Target, a methylated-DNA-[protein]-cysteine S-methyltransferase DNA binding domain-containing protein from Bacteria: MSFSSAVIDIVRSIPRGSVASYGQIAIMAGNPRGARGVVWILRSSSRKYDLPWHRVLRVDGCIALRSGDGREEQISLLEAEGVPAPAGRVDMLTYRWNPRKMQNS
Starting binder, a nanobody: EVQLVESGGGLVQAGGSLRLFCAASGFTFSDAILAWLRQAPGKRREWVALILKRGTTFYADSVKDRFTISRDNAKNTVSLQMNSLKPEDTAIYFCARTTSNSDYLWGQGTQVTVSS

Co-folded model of the target and the binder:
Amino acid sequence: MSFSSAVIDIVRSIPRGSVASYGQIAIMAGNPRGARGVVWILRSSSRKYDLPWHRVLRVDGCIALRSGDGREEQISLLEAEGVPAPAGRVDMLTYRWNPRKMQNS
Amino acid sequence: EVQLVESGGGLVQAGGSLRLFCAASGFTFSDAILAWLRQAPGKRREWVALILKRGTTFYADSVKDRFTISRDNAKNTVSLQMNSLKPEDTAIYFCARTTSNSDYLWGQGTQVTVSS
Repeated sequence: MSFSSAVIDIVRSIPRGSVASYGQIAIMAGNPRGARGVVWILRSSSRKYDLPWHRVLRVDGCIALRSGDGREEQISLLEAEGVPAPAGRVDMLTYRWNPRKMQNS
Repeated sequence: EVQLVESGGGLVQAGGSLRLFCAASGFTFSDAILAWLRQAPGKRREWVALILKRGTTFYADSVKDRFTISRDNAKNTVSLQMNSLKPEDTAIYFCARTTSNSDYLWGQGTQVTVSS
């Protein structure tokens, strides 16, 4: 499976109401240093594959997009899913997707 | 009604192989992320293997290269091929689907016992 195909499958699989970081997706797709590749794939392929690009953030929970360049749209989409993004920052402790971990200790 | 029904468990000698099956119904199978979980005696339930909507797979380190998860969207089944079994693989194995972030809905489980 190619890096691009894996990234697309991973991003498509992020559940509504959850988020993931660019680095997390790169690690899952088999290239830990591939975070910039994830950004490029999302930019080039999100419309074609109808990907939930809005669920992908920086590791600190900050939206990477600038005002007027999709930031406001991303905030709106996240909040519609029940994910608060005040000042463009998501609480990653609460909302980061952990498909390989059971919830509840 | 959502149902996940596991089968294929049993007693096997160490070094042997076993294939588990899970029949799923009551949801759109092709849209689901499927998993196998296990619970050994006296231990917490742990994640074993995961398969995404388009077939990308992930494995716990303890089973990597020995276990293979696969799905058949036409038959609404997920399976787990378990090779090179060890006594520490003894557990109840559960077929599961994700319902939200980190939440699973799992079946009744099937017992796998690996003897020395």

The site on the target joins one face of an early helix (D9, I10, R12, S13) to M28 and a loop-rich patch running through W97, P99, R100 and M102. In the starting nanobody, CDR2 covers the helix: L52 lies against D9, I10 and S13, while R54, G55 and T56 all hydrogen-bond to D9. F58 reaches I10, M28 and R100. CDR3 and several framework residues meet the loops. Residues are numbered sequentially along each chain. Every structure and every binding effect described here comes from computation, not from an experiment.

Problem: Binder T56 touches target M1 and D9 and hydrogen-bonds to D9 through both backbone and side chain. Would a longer, greasier residue, T56M, do better?

Solution: The mutant is predicted to impair binding, so the starting design stays the working design. M56 gains contact with A6 and I10 and keeps the backbone bond, but the side-chain bond to D9 is gone. Extra hydrophobic contact probably does not repay that lost polar partner.

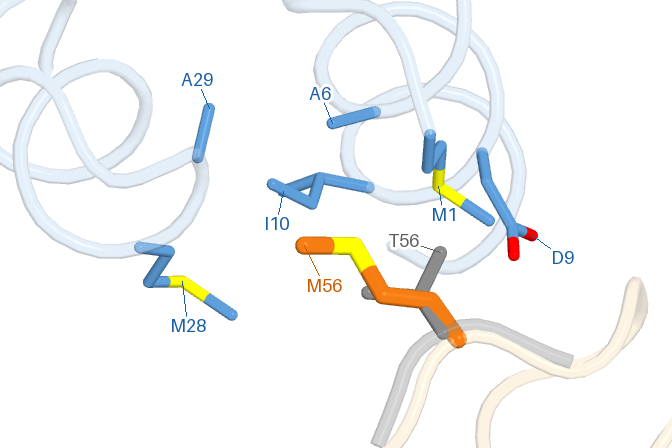
T56M beside target residues M1, A6, D9 and I10, with the old side chain gray, the new one orange and the target blue. Only one of the repeated predictions is pictured each time, with dashes for its possible hydrogen bonds; some don't hold up in repeat predictions, and the text doesn't count them.

Problem: Three replacements arrive together: I33K + L50F + F58E. In the working design I33 rests on target S13, L50 on P99, and F58 on I10, M28 and R100. Can the site accept two charges and a bigger ring?

Solution: This mutant is expected to reduce affinity sharply, and the working design is kept. The model finds no placement it trusts, so there are no new contacts to read. Charge in place of two hydrophobic residues is a likely burden, though the three effects cannot be separated.

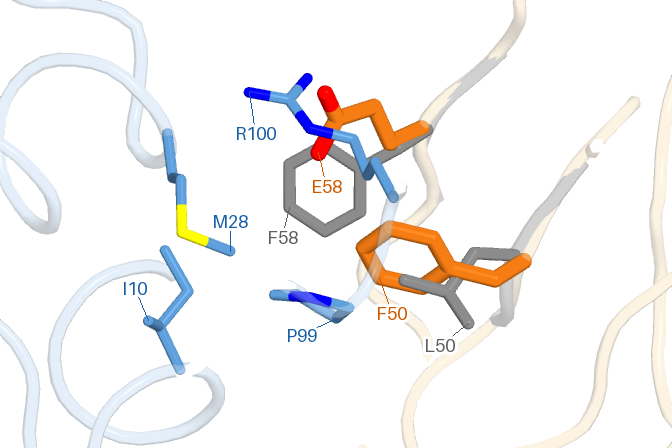
L50F and F58E laid onto the earlier design's pose, near target I10, M28, P99 and R100.

Problem: G55 has no side chain and offers its backbone to target D9. D103 has no steady contact. What happens with G55M + D103E?

Solution: A large loss: the pair is predicted to impair binding badly, and neither replacement is carried forward. M55 only grazes M1 and D9, without the backbone bond, and E103 still finds no steady partner. A bulky side chain at 55 may disturb the approach to D9, but the pair was tested as one.

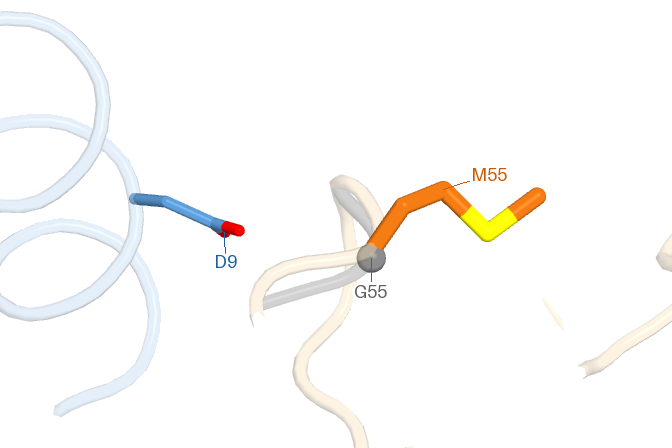
G55M and the neighboring target residue D9.

Problem: F58 alone now changes. Its ring touches target I10, M28 and R100; F58S swaps it for something small and polar. Is a hydrogen bond a fair exchange?

Solution: Apparently not, since F58S is expected to reduce affinity, and F58 stays. S58 does hydrogen-bond to R100, but the contacts with I10 and M28 vanish, and T56 loses its touch on M1. The likely cost is lost hydrophobic surface.

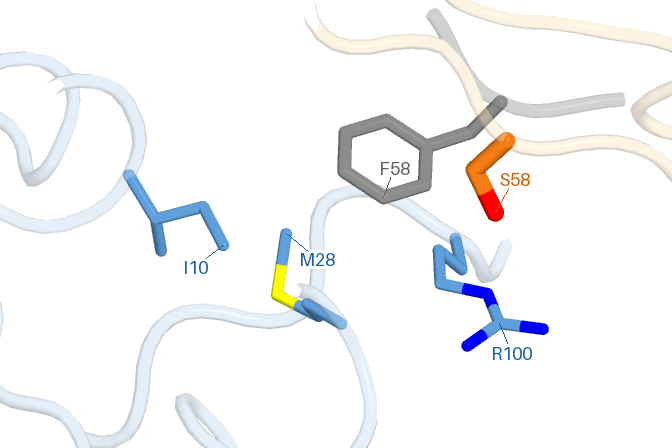
F58S among target residues I10, M28 and R100.

Problem: Could an aromatic at 33 and a ringless hydrophobe at 58 work together? I33Y + F58L alters the residue resting on target S13 and the one covering I10, M28 and R100.

Solution: The combination is predicted to impair binding severely, leaving the working design unchanged. No reliable pose emerges, so the contacts cannot say why. A tight fit around 33 is one possibility, and the missing ring at 58 is another.

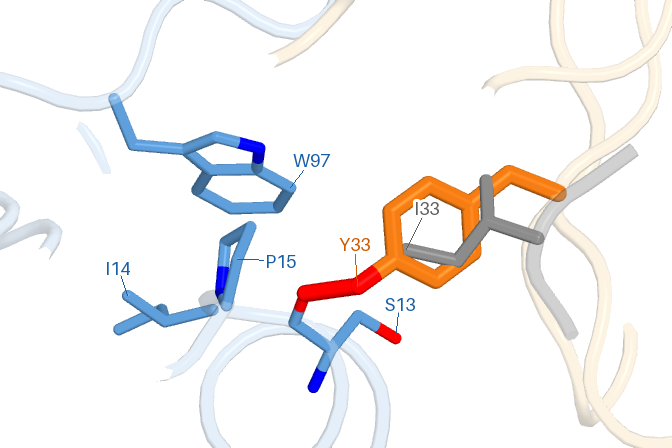
I33Y facing target residues S13, I14, P15 and W97.

Problem: R54 contacts target D9 and bonds to it through its backbone, but its positive charge sits close to R12. Y104 hydrogen-bonds to the backbone of P99 and touches M102, while D31 has no steady contact. What does D31N + R54G + Y104W do?

Solution: This mutant is expected to enhance affinity, and all three replacements enter the working design. G54 keeps the backbone bond to D9, W104 stays on M102, and N101 now meets W97. Relief from the R54–R12 repulsion is a plausible contributor, but the gain belongs to the set.

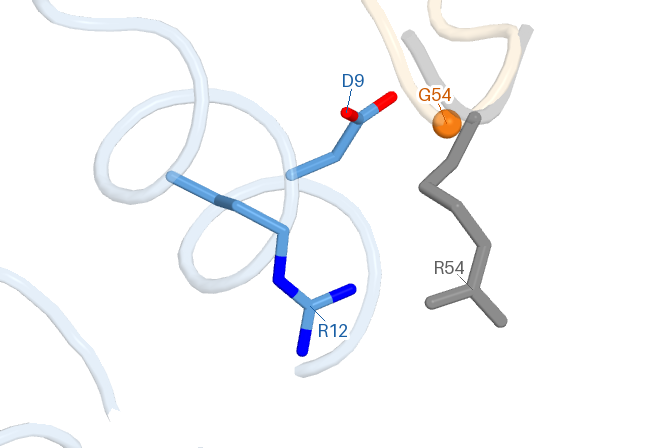
R54G near target residues D9 and R12.

Problem: G54 now bonds to target D9 by backbone alone, and N101 touches W97 while its side chain bonds to the backbones of R96 and N98. Does G54L + N101D add grip?

Solution: It is predicted to impair binding, so G54 and N101 remain. L54 adds contact with D9 and R12, and K53 gains a backbone bond to D9, yet D101 trades its earlier partners for a bond to S18. Losing that loop network may outweigh the additions.

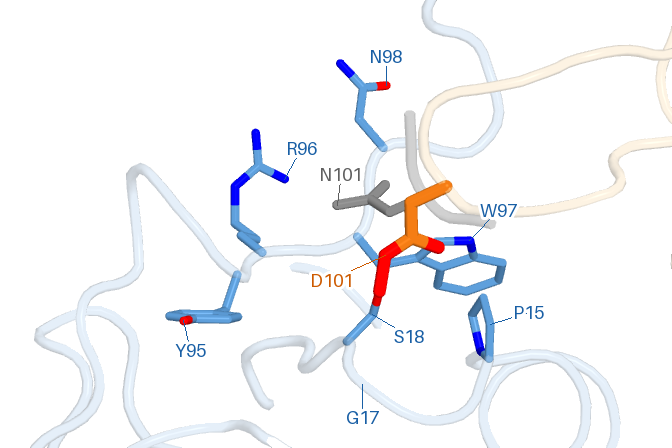
N101D near target residues S18, R96, W97 and N98.

Problem: T98 sits in CDR3 with no steady target contact. Can the longer, polar side chain of T98Q find one?

Solution: Yes, in the model: T98Q is predicted to improve binding, and it joins the working design. Q98 hydrogen-bonds to target W97, and framework residue W47 also comes to rest on M102. As the only replacement made, it earns the credit, probably by giving an idle position a polar partner.

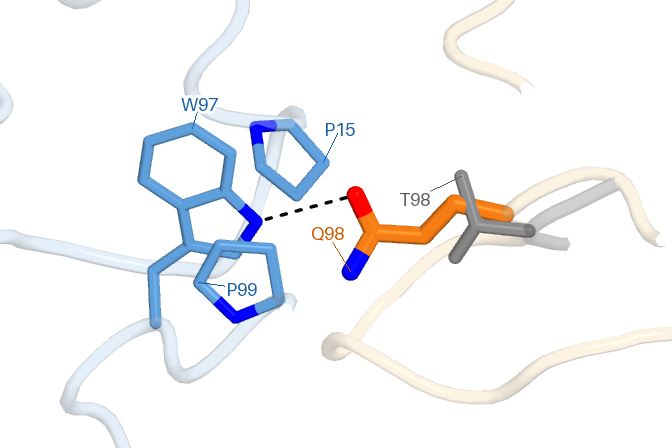
T98Q with target residues P15, W97 and P99.

Problem: I33 rests on target S13, G54 bonds to D9 through its backbone, and W104 covers P99 and M102. How does I33R + G54R + W104V change the balance?

Solution: Affinity is expected to drop steeply, and the working design stands. Oddly, R33 gains partners, bonding to the backbone of S13 and touching P15 and W97, while Q98 picks up new bonds too. Against that, R54 again crowds R12 with like charge, and V104 loses P99. These losses may matter, but the contact list alone does not explain so large a fall.

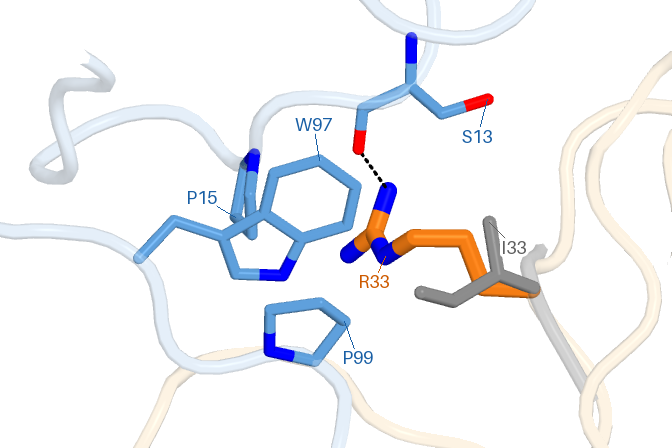
I33R near target residues S13, P15, W97 and P99.

Problem: D103 makes only marginal contact with target Q103. Does one more carbon, D103E, reach further?

Solution: Essentially no change in affinity is expected, and D103 is retained. E103 has the same faint contact with Q103. Keeping the charge while extending the chain seems to matter little here.

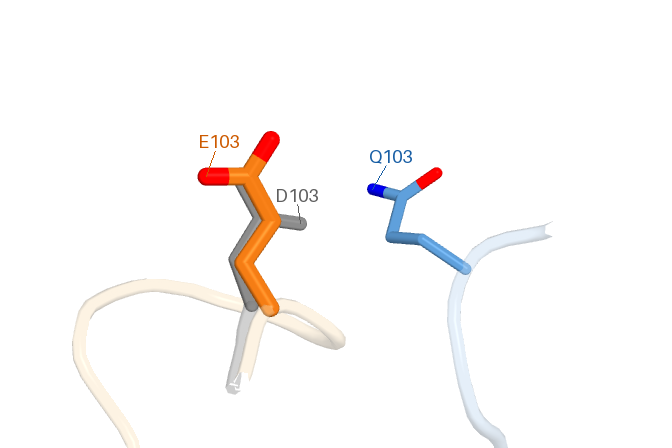
D103E beside target residue Q103.

Problem: Both G55, with its backbone bond to target D9, and Q98, bonded to W97, are replaced in G55K + Q98W. Can length at one position and a large ring at the other be accommodated?

Solution: The mutant is predicted to impair binding strongly, and both replacements are dropped. The model offers no dependable pose. Added bulk at either position could be responsible; this pair cannot tell us which.

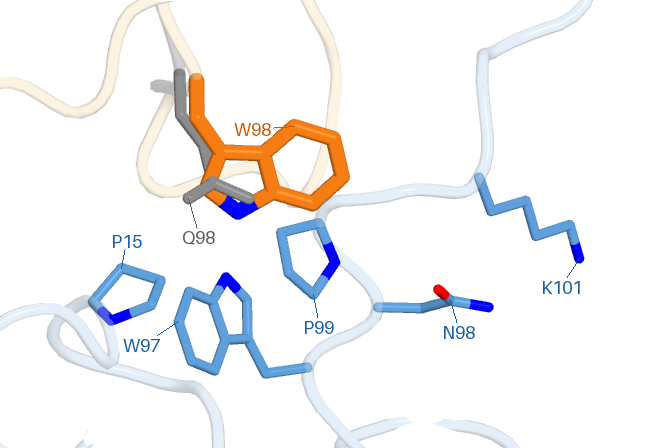
Q98W laid onto the earlier design's pose, near target W97, N98, P99 and K101.

Problem: In the working design F58 touches target I10 and M28. F58N is polar but larger than serine. Does it hold on better?

Solution: No, it is expected to reduce affinity, so the aromatic stays. N58 bonds to the backbone of M28 and to R100, but gives up I10 and M28 as hydrophobic contacts, and K53 loses its backbone bond to S13. Polar bonds again seem a poor substitute for greasy surface.

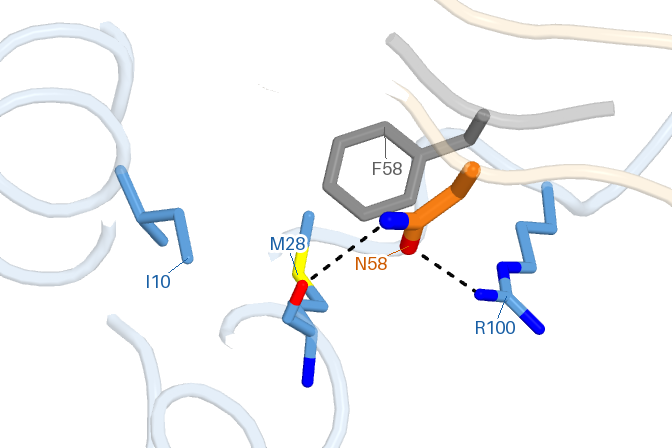
F58N with target residues I10, M28 and R100.

Problem: G54R + S102G + W104Y restores two starting residues and strips a third. G54 bonds to target D9 by backbone, S102 bonds to S18, and W104 covers P99 and M102. Is anything gained by going back?

Solution: The reversal is predicted to impair binding and is not kept. R54 regains contact with D9 but again faces R12's like charge, G102 loses the bond to S18, and Y104 bonds to the backbone of P99 while staying on M102. Repulsion at 54 and the lost polar bond at 102 are both reasonable suspects.

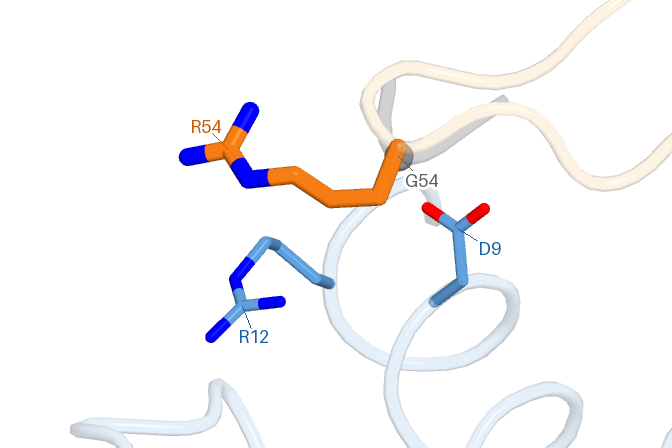
G54R near target residues D9 and R12.

Problem: N101 now makes only light contact with target R16, G17 and S18. Would a larger aromatic, N101Y, make more of this spot?

Solution: Predicted affinity stays about the same, and N101 remains. Y101 rests on G17, bonds to the backbone of E81, and pairs backbone to backbone with R16. Why these extra contacts bring no benefit is not clear from the model.

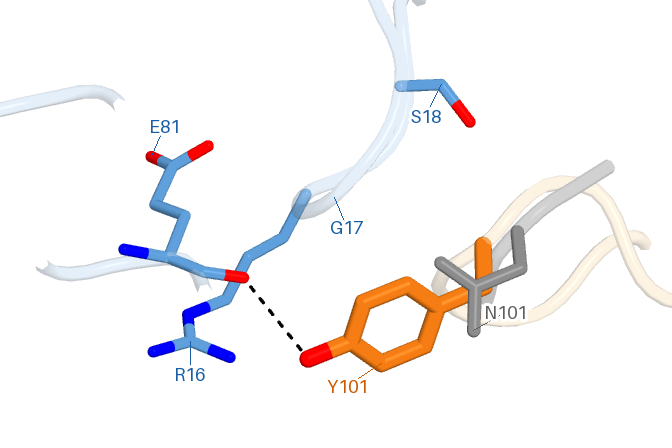
N101Y near target residues R16, G17, S18 and E81.

Problem: K53 bonds to the backbone of target R12, touches R12 and S13, and adds a backbone bond to S13. L50 lies on P99. Can L50Y + K53Q keep all this with an aromatic and an uncharged side chain?

Solution: Not fully: the pair is expected to reduce affinity, and the working design holds. Y50 still meets P99 and Q53 still bonds to R12's backbone, but both S13 contacts disappear. The shorter side chain at 53 may weaken the hold on the helix, though Y50 could share the blame.

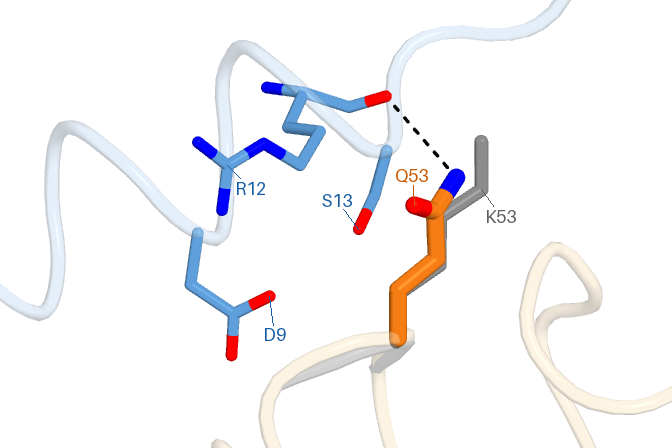
K53Q beside target residues D9, R12 and S13.

Problem: F58V + S102L + D103H touches three places: F58 on target I10 and M28, S102 bonded to S18, and D103 faintly near Q103. Does more CDR3 contact compensate for a smaller residue at 58?

Solution: Binding is predicted to be impaired, and none of the three is adopted. L102 reaches K101 and Q103, and H103 rests on Q103, but V58 loses I10, the S18 bond is gone, and K53 sheds its bonds to R12 and S13. The smaller hydrophobe at 58 probably covers too little, although the cause is shared.

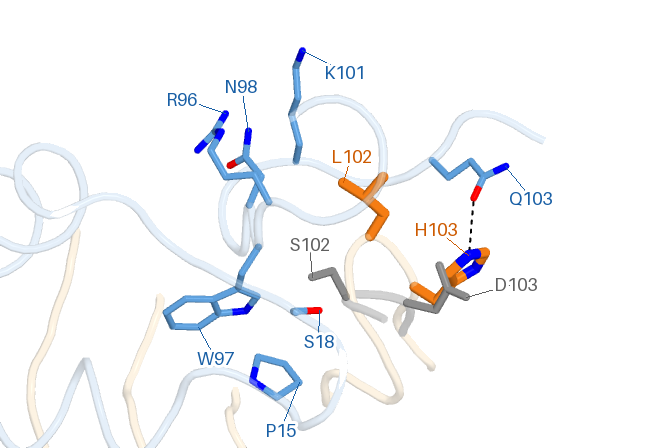
S102L and D103H near target residues S18, K101 and Q103.

Problem: L52 is buried against target D9, I10 and S13, while N101 lightly touches R16, G17 and S18. What if both turn more polar or charged, as in L52Q + N101D?

Solution: The mutant is expected to reduce affinity drastically, so L52 and N101 stay. No credible pose is found. Putting a polar side chain where leucine meets I10 is a likely problem, but the result does not isolate it.

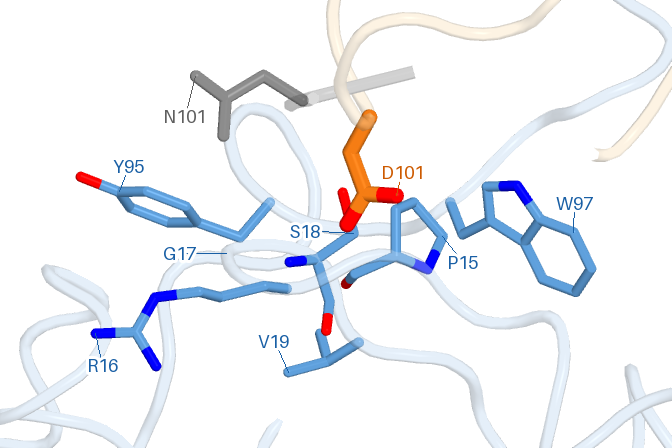
N101D laid onto the earlier design's pose, near target R16, G17 and S18.

Problem: L50M + Q98W + W104I rearranges the hydrophobic residues facing the target's loops. L50 touches P99, Q98 bonds to W97, and W104 covers P99 and M102. Is more grease better?

Solution: Far from it: this mutant is predicted to impair binding heavily, and it is set aside. W98 contacts P15, W97, P99 and M102, and M50 adds M102, but I104 loses P99 and the Q98 bond to W97 is gone. Swapping that polar partner for bulk looks unfavorable, within a mixed result.

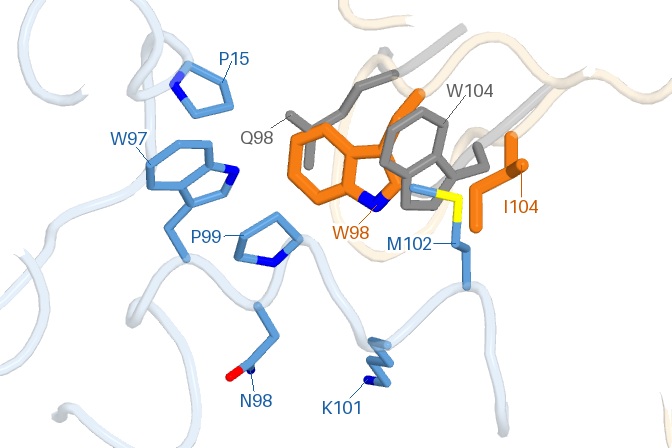
Q98W and W104I near target residues P15, W97, P99 and M102.

Problem: F58 covers target I10 and M28, and D103 barely meets Q103. Can F58Y + D103L keep the ring, add a polar group, and remove a charge?

Solution: The pair is predicted to improve binding, and both replacements enter the working design. Y58 stays on M28 and bonds to its backbone, while L103 just brushes N104. A ring that also carries a polar group plausibly suits this spot, but L103 may contribute.

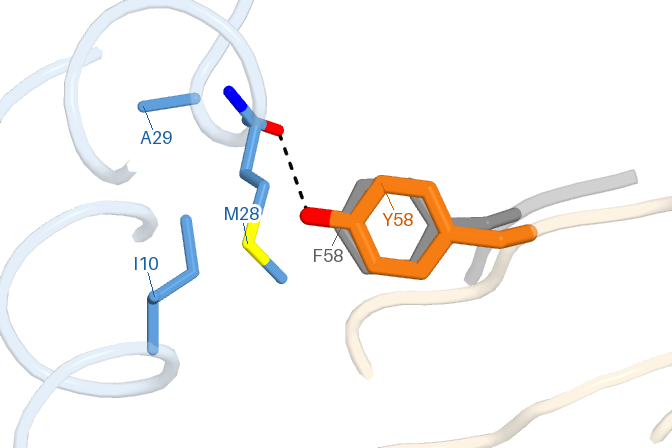
F58Y with target residues I10, M28 and A29.

That last mutant is the overall best. It carries D31N, R54G, F58Y, T98Q, D103L and Y104W, and its affinity is expected to be far better than that of the starting design.

Final binder: EVQLVESGGGLVQAGGSLRLFCAASGFTFSNAILAWLRQAPGKRREWVALILKGGTTYYADSVKDRFTISRDNAKNTVSLQMNSLKPEDTAIYFCARQTSNSLWLWGQGTQVTVSS

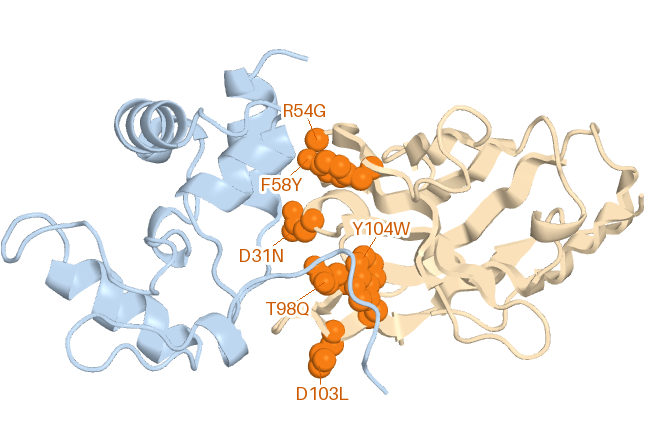
The whole final complex, target pale blue and binder pale orange, with the side chains that differ from the start as orange spheres.

What does this target want from a binder? On the helix, the predictions favor a compact CDR2. T56 should keep its side-chain bond to D9, and G54 and G55 offer backbone bonds to D9 without bulk. Larger residues at 54 and 55 appear only in losing combinations, and arginine at 54 also brings like charge near R12. Leucine at 52 and lysine at 53 look worth keeping, though their replacements were never tested alone.

At 58, the predictions favor an aromatic ring over M28, ideally with a polar group as in tyrosine. Serine and asparagine lose out on their own, while glutamate, leucine and valine do so in company. At 33, isoleucine against S13 is the safest choice, since lysine, tyrosine and arginine all came with large predicted losses in combinations.

Facing the loops, Q98 is the clearest single gain, through its bond to W97; tryptophan there fares badly in both combinations that include it. W104 over P99 and M102 is favored over valine, isoleucine and tyrosine, again with shared credit. S102, bonded to S18, seems worth preserving. Position 101 tolerates tyrosine without benefit, and aspartate there appears only in losing pairs. At 103, lengthening the acid changes little, and leucine's own share remains open. The broad lesson is to match polar partners and cover the greasy patches, because more contact alone is not predicted to mean tighter binding.